The target is spermine synthase from Verrucomicrobiota, or possibly one domain of it.

Target sequence: MIPFRNLAETRTPDGARFSLHEHDGEYFLKLNGRQLMGSNSTVSELLLADLACKFRCPVERPTVLIGGLGLGFSLRRVLEINGPHVLAQVSELLPEVVAWNREFLQNLNGKFLDDRRVEVLTRDVFDCIKNGAGQYDAILLDVDNGPTSFVQAKNSRIYSGKGLAMIRRALRPGGRVAFWSAEPEPLFLTSLSRAGFQAEEFEAKSHERAKRAAHRIYVGEVS

Starting design, a 90-residue minibinder: SREIIRRLYELLDELQGYIRAGNEKGIADTAVEIFDVLDDGPPSDEKIKFAEEAIEVSEELLKKYPELSKIIRGIIRILKMFRDEMKEEL

A model of the two together, with the target as the first chain:
């Protein structure tokens, strides 16, 4: 019987306990004791990156914005599937999450934070989007109360035309935004379509062996 | 503006009509327009009051139309999100 080890913890601005744990060689992020992310269950993070970066035409120097670092699997995948000229910007509002990846997760994905293709920004992802008109080929976002979206982010922005137009303006022609959602969001395709995206919904499993796809990924593409 | 608040209540009436008719496309289009109008301009006490009333109306409709529960719960969740964020800004 191998116990969980609490490696580090912090408080989010809204007072929730956010912690990094290790168990039997695997790593887990927990919010108020509930597991949000684990190194043994990465299917959604990889699929999110794959769908976001599924460009119709090859992009020689893609710029990719990643909302939240987590355990770094979306970052790793963005680096794996794009060439040596990708710029991967990681927007992580909690500097502790960056520090945990550097301190505890070097053999996992923390090493990629020193990759020359990676820029870590300690700020709200929507500030990056607001100030980044026409700068991104792909944007990866989490629509739920996960560690990448609920701290300081105004989650309502993704449900309004103004917020989605800001995202669309940040994308280059042919650019894509991909939204991960823990549960189906029945209004979201309507929201994306009204904002001028070509919108699509994809099923996503919580883990490789799941019989049912509990999660969704929504993709908006700019023509 | 008082016109924005008037528009919100008109949209709420339209939303209720589409729910009673079981018109899912109308429900979705109208709900998303409510969100657009809520996000138009600064937060206000009037917008917060609207969101609270719209939540109450939607919760009652959830009881009456369980076959539409998925989309009505989605509307309620997003309305609560707007309300809570506007309260924090004020």
């Amino acid at each position: 019987m191998i116990p969980f080890r609490n490696l580090a913890e912090t408080r989010t601005p809204d007072g929730a306990r956010f912690s990094l744990h290790e168990h039997d060689g695997e790593y887990f992020l927990k919010l108020n004791g509930r597991q949000l992310m684990g190194s043994n269950s990465t299917v959604s993070e990889l699929l999110l990156a794959d769908l976001a970066c599924k460009f119709r035409c090859p992009v020689e120097r893609p710029t990719v914005l990643i909302g939240g670092l987590g355990l770094g699997f979306s970052l790793r995948r963005v680096l794996e599937i794009n060439g040596p000229h990708v710029l991967a910007q990681v927007s992580e509002l909690l500097p502790e999450v960056v520090a945990w990846n550097r301190e505890f997760l070097q053999n996992l994905n923390g090493k990629f934070l020193d990759d020359r293709r990676v820029e870590v920004l300690t700020r709200d992802v929507f500030d990056c989007i607001k100030n980044g008109a026409g700068q991104y080929d792909a944007i990866l976002l989490d629509v739920d109360n996960g560690p990448t979206s609920f701290v300081q982010a105004k989650n309502s922005r993704i449900y309004s035309g103004k917020g989605l137009a800001m995202i669309r303006r940040a994308l280059r022609p042919g650019g894509r935004v991909a939204f991960w959602s823990a549960e189906p969001e029945p209004l979201f395709l309507t929201s994306l379509s009204r904002a001028g995206f070509q919108a699509e919904e994809f099923e996503a499993k919580s883990h490789e062996r799941a019989k049912r796809a509990a999660h969704r990924i929504y993709v908006g593409e700019v023509s | 503006s008082r016109e924005i608040i008037r528009r919100l209540y008109e949209l709420l009436d339209e939303l209720q009509g589409y729910i009673r008719a079981g018109n899912e496309k109308g429900i979705a289009d109208t709900a998303v327009e409510i969100f657009d109008v809520l996000d138009d301009g600064p937060p206000s006490d009037e917008k917060i009051k609207f969101a609270e009333e719209a939540i109450e109306v939607s919760e009652e409709l959830l009881k009456k139309y369980p076959e539409l529960s998925k989309i009505i719960r989605g509307i309620i969740r997003i309305l609560k999100m707007f309300r809570d964020e506007m309260k924090e800004e004020l």

Every structure and outcome here is a prediction about the interface, and none has been tested by experiment.

The first variant makes the substitution R77Q in helix 4 of the binder, where the arginine forms a salt bridge with target E185 and a hydrogen bond with target Y159. Against the starting design, which serves as the running best, it is computed to be unfavorable. Glutamine finds no lasting partner on the target, probably because it is both shorter and uncharged.

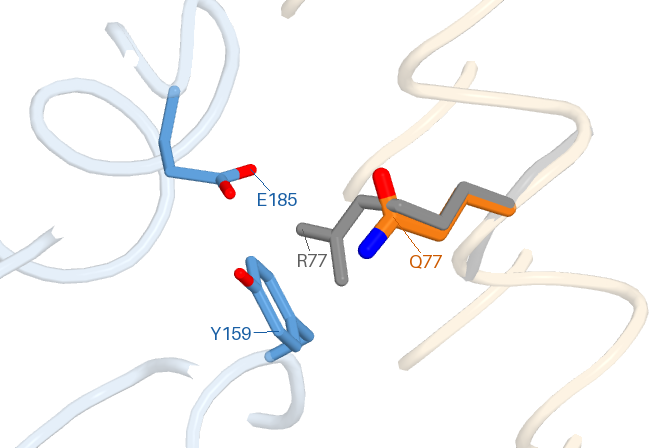
R77Q beside target Y159 and E185, with the old side chain in gray, the new one in orange and target residues in blue. In every panel, a dashed line is a polar contact in that particular model; only those that persist from model to model count as bonds in the text.

R77M replaces the same link to E185 and Y159 with a long, nonpolar side chain. This too is computed to be unfavorable. Methionine only grazes those two residues, and although binder D39 now rests against target K162, binder E85 loses its hydrogen bond to the backbone of target N155. Length without charge appears to be a poor substitute.

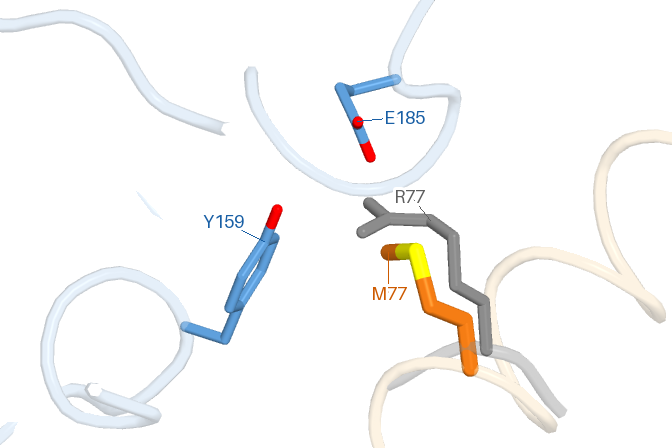
R77M with target Y159 and E185.

Further along helix 4, F82R changes a phenylalanine that lies against S156 in a target loop. The substitution is computed to be unfavorable. Arginine stays against S156 and hydrogen-bonds to it, but binder R77 loses its bond to target Y159. The new bond may not repay the cost of fitting a long, charged group here.

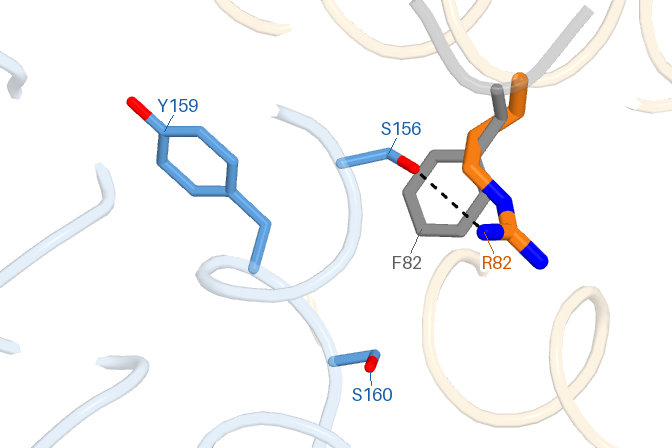
F82R with target S156, Y159 and S160.

In helix 2, binder F35 sits against target Y159 and L187. Replacing it in F35K is computed to be strongly unfavorable. The complex no longer has a reliable predicted arrangement, so there are no new contacts to read. Most likely the ring fills a hydrophobic patch where a lysine would have to shed water with no acid to pair with.

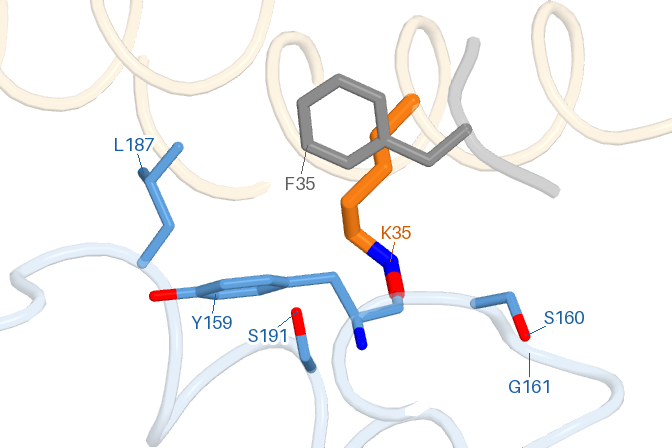
F35K with target Y159, S160, G161, L187 and S191.

R77E/I78V reverses the charge facing target E185 and shortens the neighboring isoleucine, which touches target Y159. Together they are computed to be unfavorable. V78 still meets Y159, but E77 holds no consistent contact and binder M81 comes away from target S156. An acid facing an acid is a plausible cause, though the smaller valine could contribute.

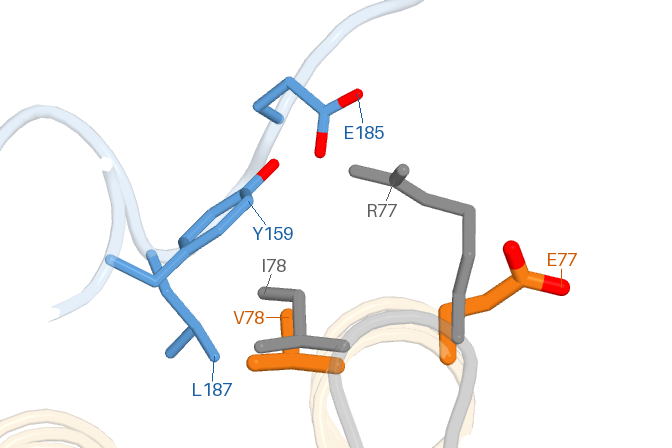
R77E/I78V with target Y159, E185 and L187.

G74A adds a methyl group in helix 4, where the binder's glycine only brushes target L187. The variant is computed to be favorable and becomes the running best. Alanine settles against target P186, presumably filling a small gap, and it also generally stabilizes a helix better than glycine. Binder R77 loses its hydrogen bond to target Y159 even as the design improves, suggesting that the salt bridge is the more valuable part of its role.

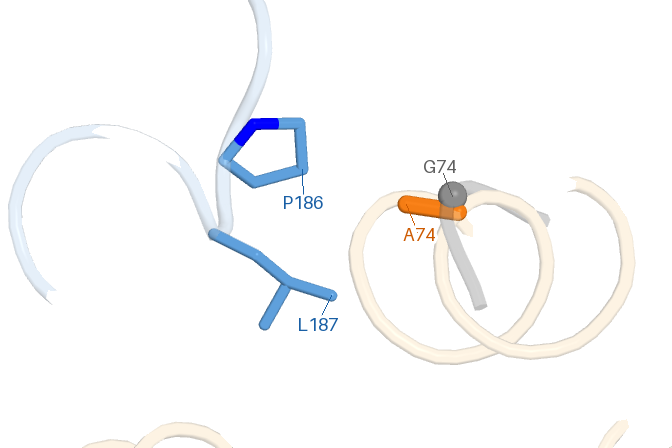
G74A with target P186 and L187.

With A74 in place, E85N alters a binder glutamate that leans on target S156 and hydrogen-bonds to it. The change is computed to be neutral and is not kept. Asparagine gives up the packing but retains the hydrogen bond, so a shorter, uncharged polar group seems sufficient here.

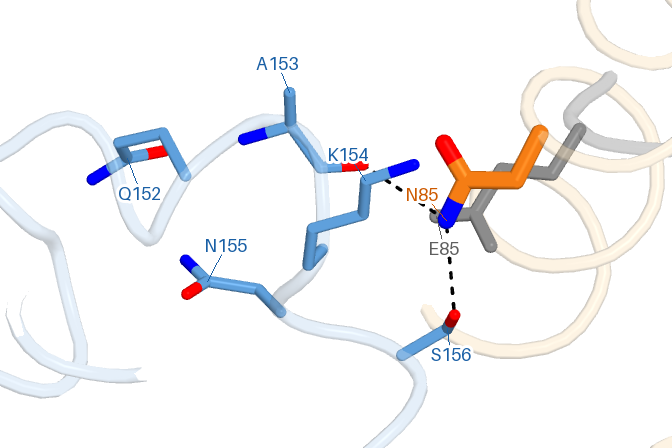
E85N with the target stretch from Q152 to S156.

F82M exchanges the binder's ring against target S156 for a flexible, nonpolar chain. The effect is computed to be neutral, and the running best stands. Methionine hardly reaches S156, which implies that close packing on this serine contributes little.

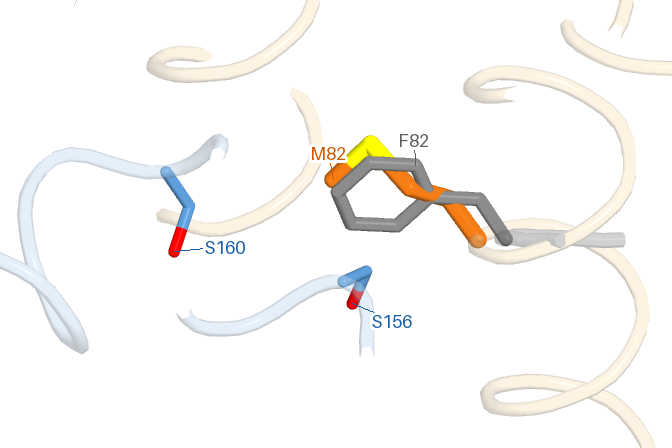
F82M with target S156 and S160.

A74V/F82Y enlarges both the binder alanine on target P186 and the ring on target S156. The pair is computed to be strongly unfavorable. V74 touches P186 and L187 of the target, while Y82 stays against S156 and hydrogen-bonds to its backbone and to S160. Binder A31, however, loses L187. Either larger side chain might disturb how the helices sit, and this variant cannot tell them apart.

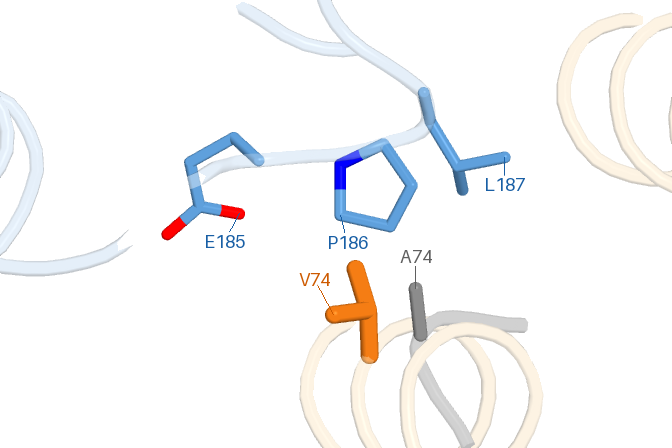
The A74V substitution of the pair, with target E185, P186 and L187.

F82Q puts a polar amide in place of the phenylalanine on target S156. It is computed to be neutral, so F82 stays. Glutamine makes only glancing contact with the serine, while target L187 gains binder A74 as a neighbor and loses A31. As with methionine, the ring appears dispensable.

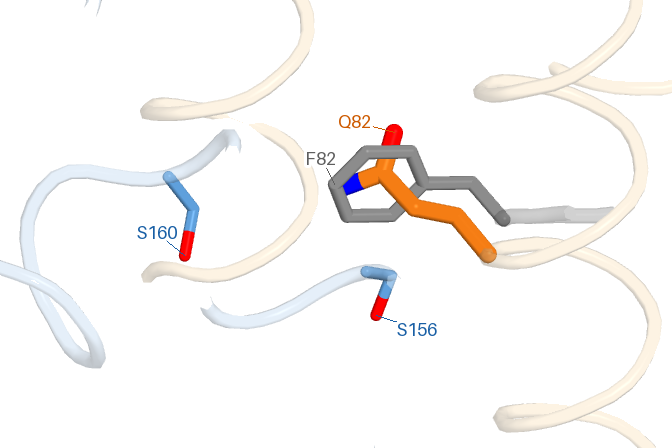
F82Q with target S156 and S160.

A28K/E85D changes both contacting helices: binder A28 rests on target T190, and E85 touches and hydrogen-bonds to target S156. This combination is computed to be favorable, and both substitutions enter the running best. K28 lies across target L187 and T190. D85 keeps the bond to S156, bonds to the backbone of N155 and S156 as well, and sits against K154. Binder E33 and F82 also gain packing on target R194 and Y159, respectively. Lysine's long stem may cover more surface, and the short aspartate may suit the loop's backbone NH groups, but the credit cannot be divided.

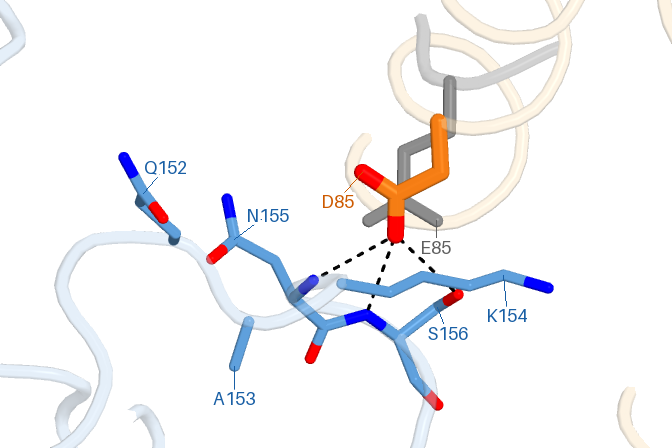
The E85D substitution of the pair, with the target stretch from Q152 to S156.

F82Y now comes alone, at a ring that in the new running best touches target S156, Y159 and S160. The added hydroxyl is computed to be strongly unfavorable. Tyrosine remains on S156 and hydrogen-bonds to its backbone, while binder D85 loses its own bond to that backbone and E33 loses its salt bridge with target R194. Perhaps the site cannot take a side chain reaching further than phenylalanine, which would also fit the arginine result. Tyrosine could thus account for the outcome of A74V/F82Y, leaving the valine's effect unknown.

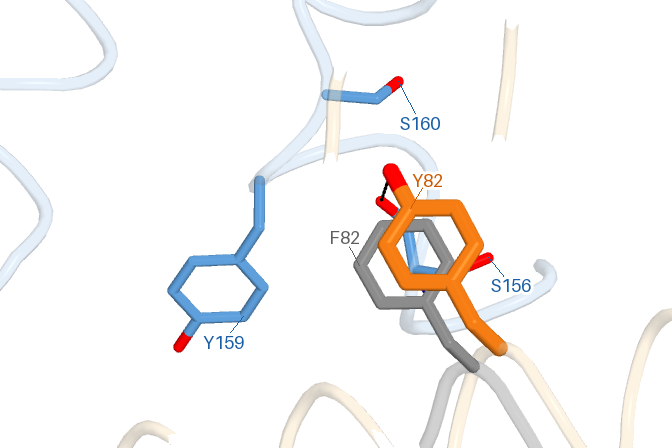
F82Y with target S156, Y159 and S160.

I75V removes one methyl group from a helix 4 residue that, in the running best, only skims target L187. The result is computed to be strongly unfavorable. Valine skims L187 too, but the binder shifts on the target. Binder K28 and V32 leave T190 and A31 leaves L187, while binder D39 pairs with R194 and K70 with E183 and the backbone of P184. The contacts at position 75 do not explain this; the isoleucine may support the binder's own helix packing.

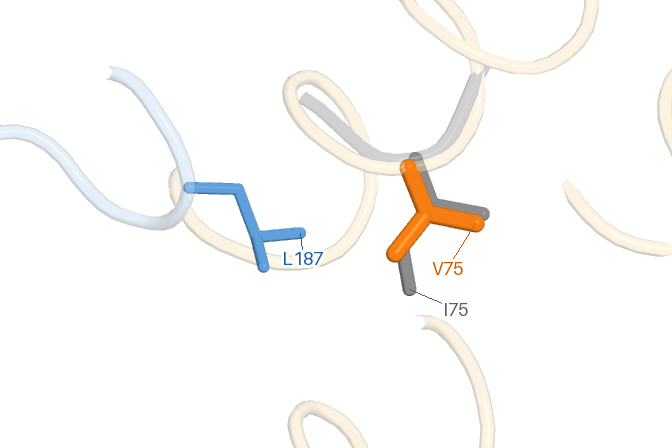
I75V with target L187, the old binder superimposed on the new pose.

K70R/R77I changes a binder lysine at the fringe of target P186 and the arginine paired with target E185. The variant is computed to be unfavorable. R70 is as marginal to P186 as the lysine was, and I77 just brushes target N145. The missing salt bridge is the likelier cause, given the other substitutions at 77.

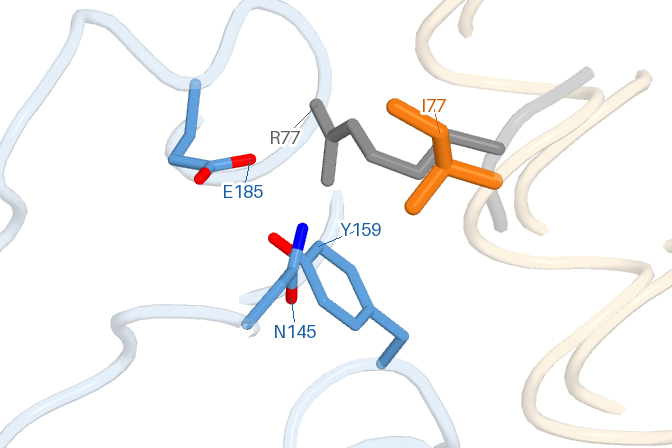
The R77I substitution of the pair, with target N145, Y159 and E185.

D36E/I71V lengthens a helix 2 aspartate, which forms a salt bridge with target R194 and a hydrogen bond with the backbone of G161, and trims the helix 4 isoleucine on target L187. These changes are computed to be strongly unfavorable. E36 has no stable target partner, V71 touches P186 instead, and the binder slides much as it did with I75V. Binder K28, A31 and V32 lose their hold on T190 and L187, although F35 reaches T190, D39 pairs with R194 and K70 with E183. A poorly placed carboxylate, thinner packing on L187 or both could be responsible.

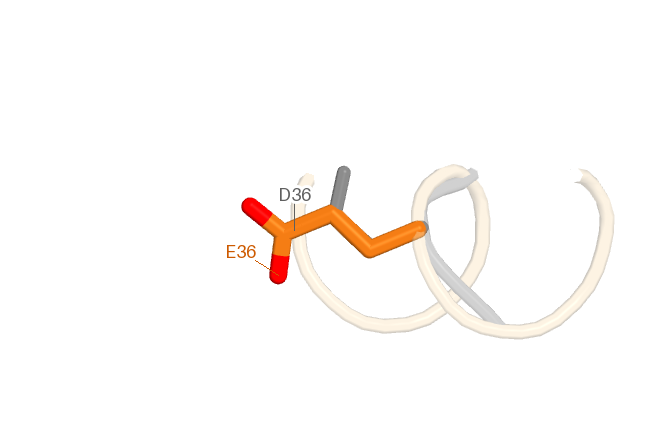
The D36E substitution of the pair, with the old binder superimposed on the new pose and no target residue near enough to draw.

R77N puts a short amide where the binder's arginine pairs with target E185. It is computed to be strongly unfavorable. Asparagine lies against target Y159, and the binder again moves, with K28, A31 and V32 leaving T190 and L187. Binder D39 turns to target R194, and K70 to E185 and the backbone of P184. The R77 salt bridge probably helps hold the binder in register, though the contacts do not show why asparagine costs more than the other replacements.

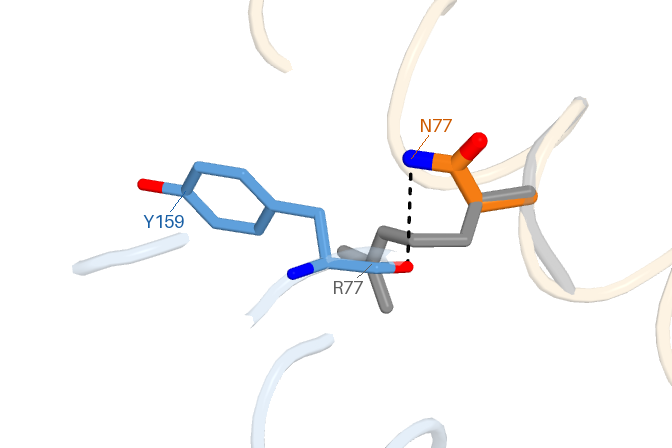
R77N with target Y159, the old binder superimposed on the new pose.

K70R by itself changes the binder lysine that grazes target P186. The substitution is computed to be neutral and is left behind. Arginine grazes P186 in the same way, and binder E33 loses its salt bridge with target R194 at no evident cost. This points to R77I as the source of the loss in K70R/R77I.

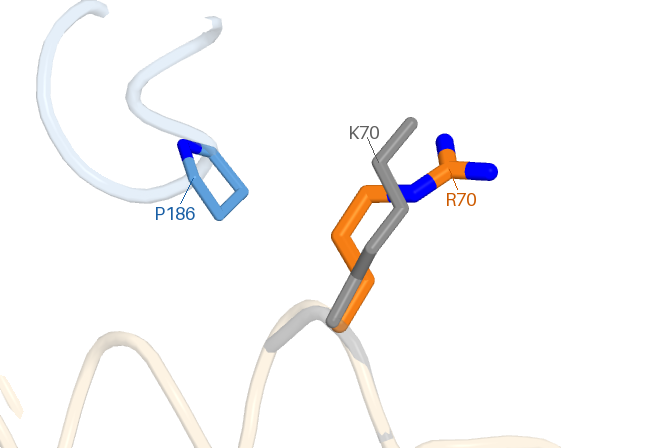
K70R with target P186.

D36F puts an aromatic ring in place of the binder aspartate that bonds to target R194 and the backbone of G161. The exchange is computed to be favorable, giving a new running best. F36 nestles among target S160, G161, L164, R194 and A195. Binder D39 gains a hydrogen bond to the backbone of target K162, I78 reaches L187 and E89 pairs with K154, while packing is lost between E33 and R194 and between F35 and Y159. The site seems to be a largely nonpolar hollow, and filling it apparently outweighs the aspartate's polar bonds.

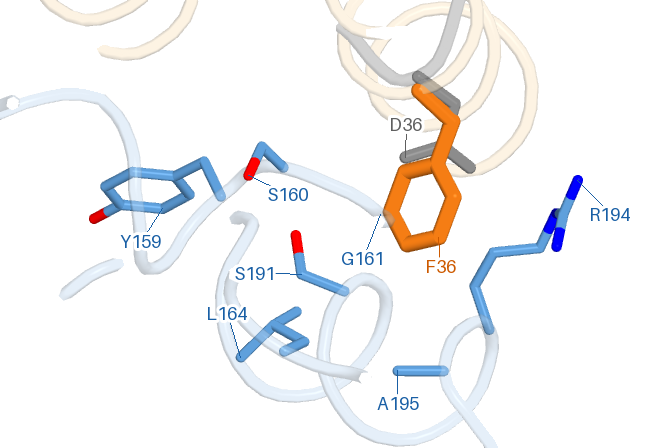
D36F with target Y159, S160, G161, L164, S191, R194 and A195.

The best design overall carries A28K/D36F/G74A/E85D. It is computed to be far more favorable than the start, and its interface is predicted with confidence.

Final design: SREIIRRLYELLDELQGYIRAGNEKGIKDTAVEIFFVLDDGPPSDEKIKFAEEAIEVSEELLKKYPELSKIIRAIIRILKMFRDDMKEEL

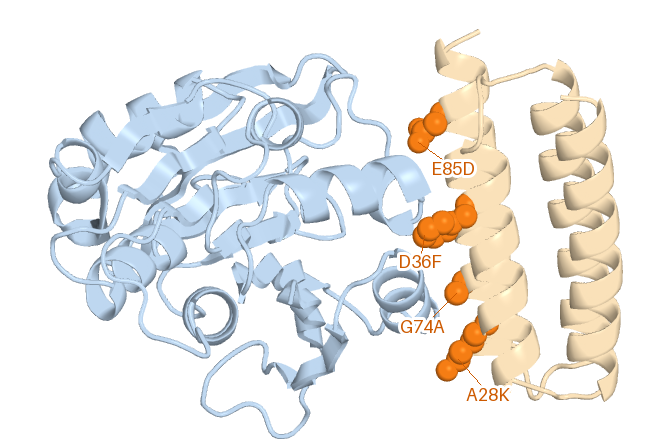
The final complex, with the target in pale blue, the binder in pale orange and the side chains that differ from the start as orange spheres.

For this target, the predictions favor a hydrophobic center supplied by binder helices 2 and 4. Phenylalanine suits position 35, on target L187, and position 36, between G161, L164, R194 and A195. Binder A31, I71 and I78 surround L187, V32 meets T190, S191 and R194, and I78 and M81 cover Y159. Alanine is preferred over glycine at 74, against target P186, and isoleucine over valine at 75, despite little direct contact.

Around that center, the clearest polar preference is arginine at 77, facing target E185. The target's K154 to S156 loop accepts a hydrogen-bonding side chain at binder position 85, where aspartate is favored in company with lysine at 28, on L187 and T190. Binder E33, D39 and E89 meet target R194, S160 and K162, and K154, respectively, but were never varied. Position 82 tolerates phenylalanine, methionine or glutamine, and position 70 lysine or arginine.

The predictions argue against lysine at 35, tyrosine or arginine at 82, every replacement tried for R77, and the D36E/I71V pair. They also warn against valuing a new hydrogen bond or salt bridge for its own sake, since several of the poorest variants gain one while loosening helix 2 from target L187 and T190.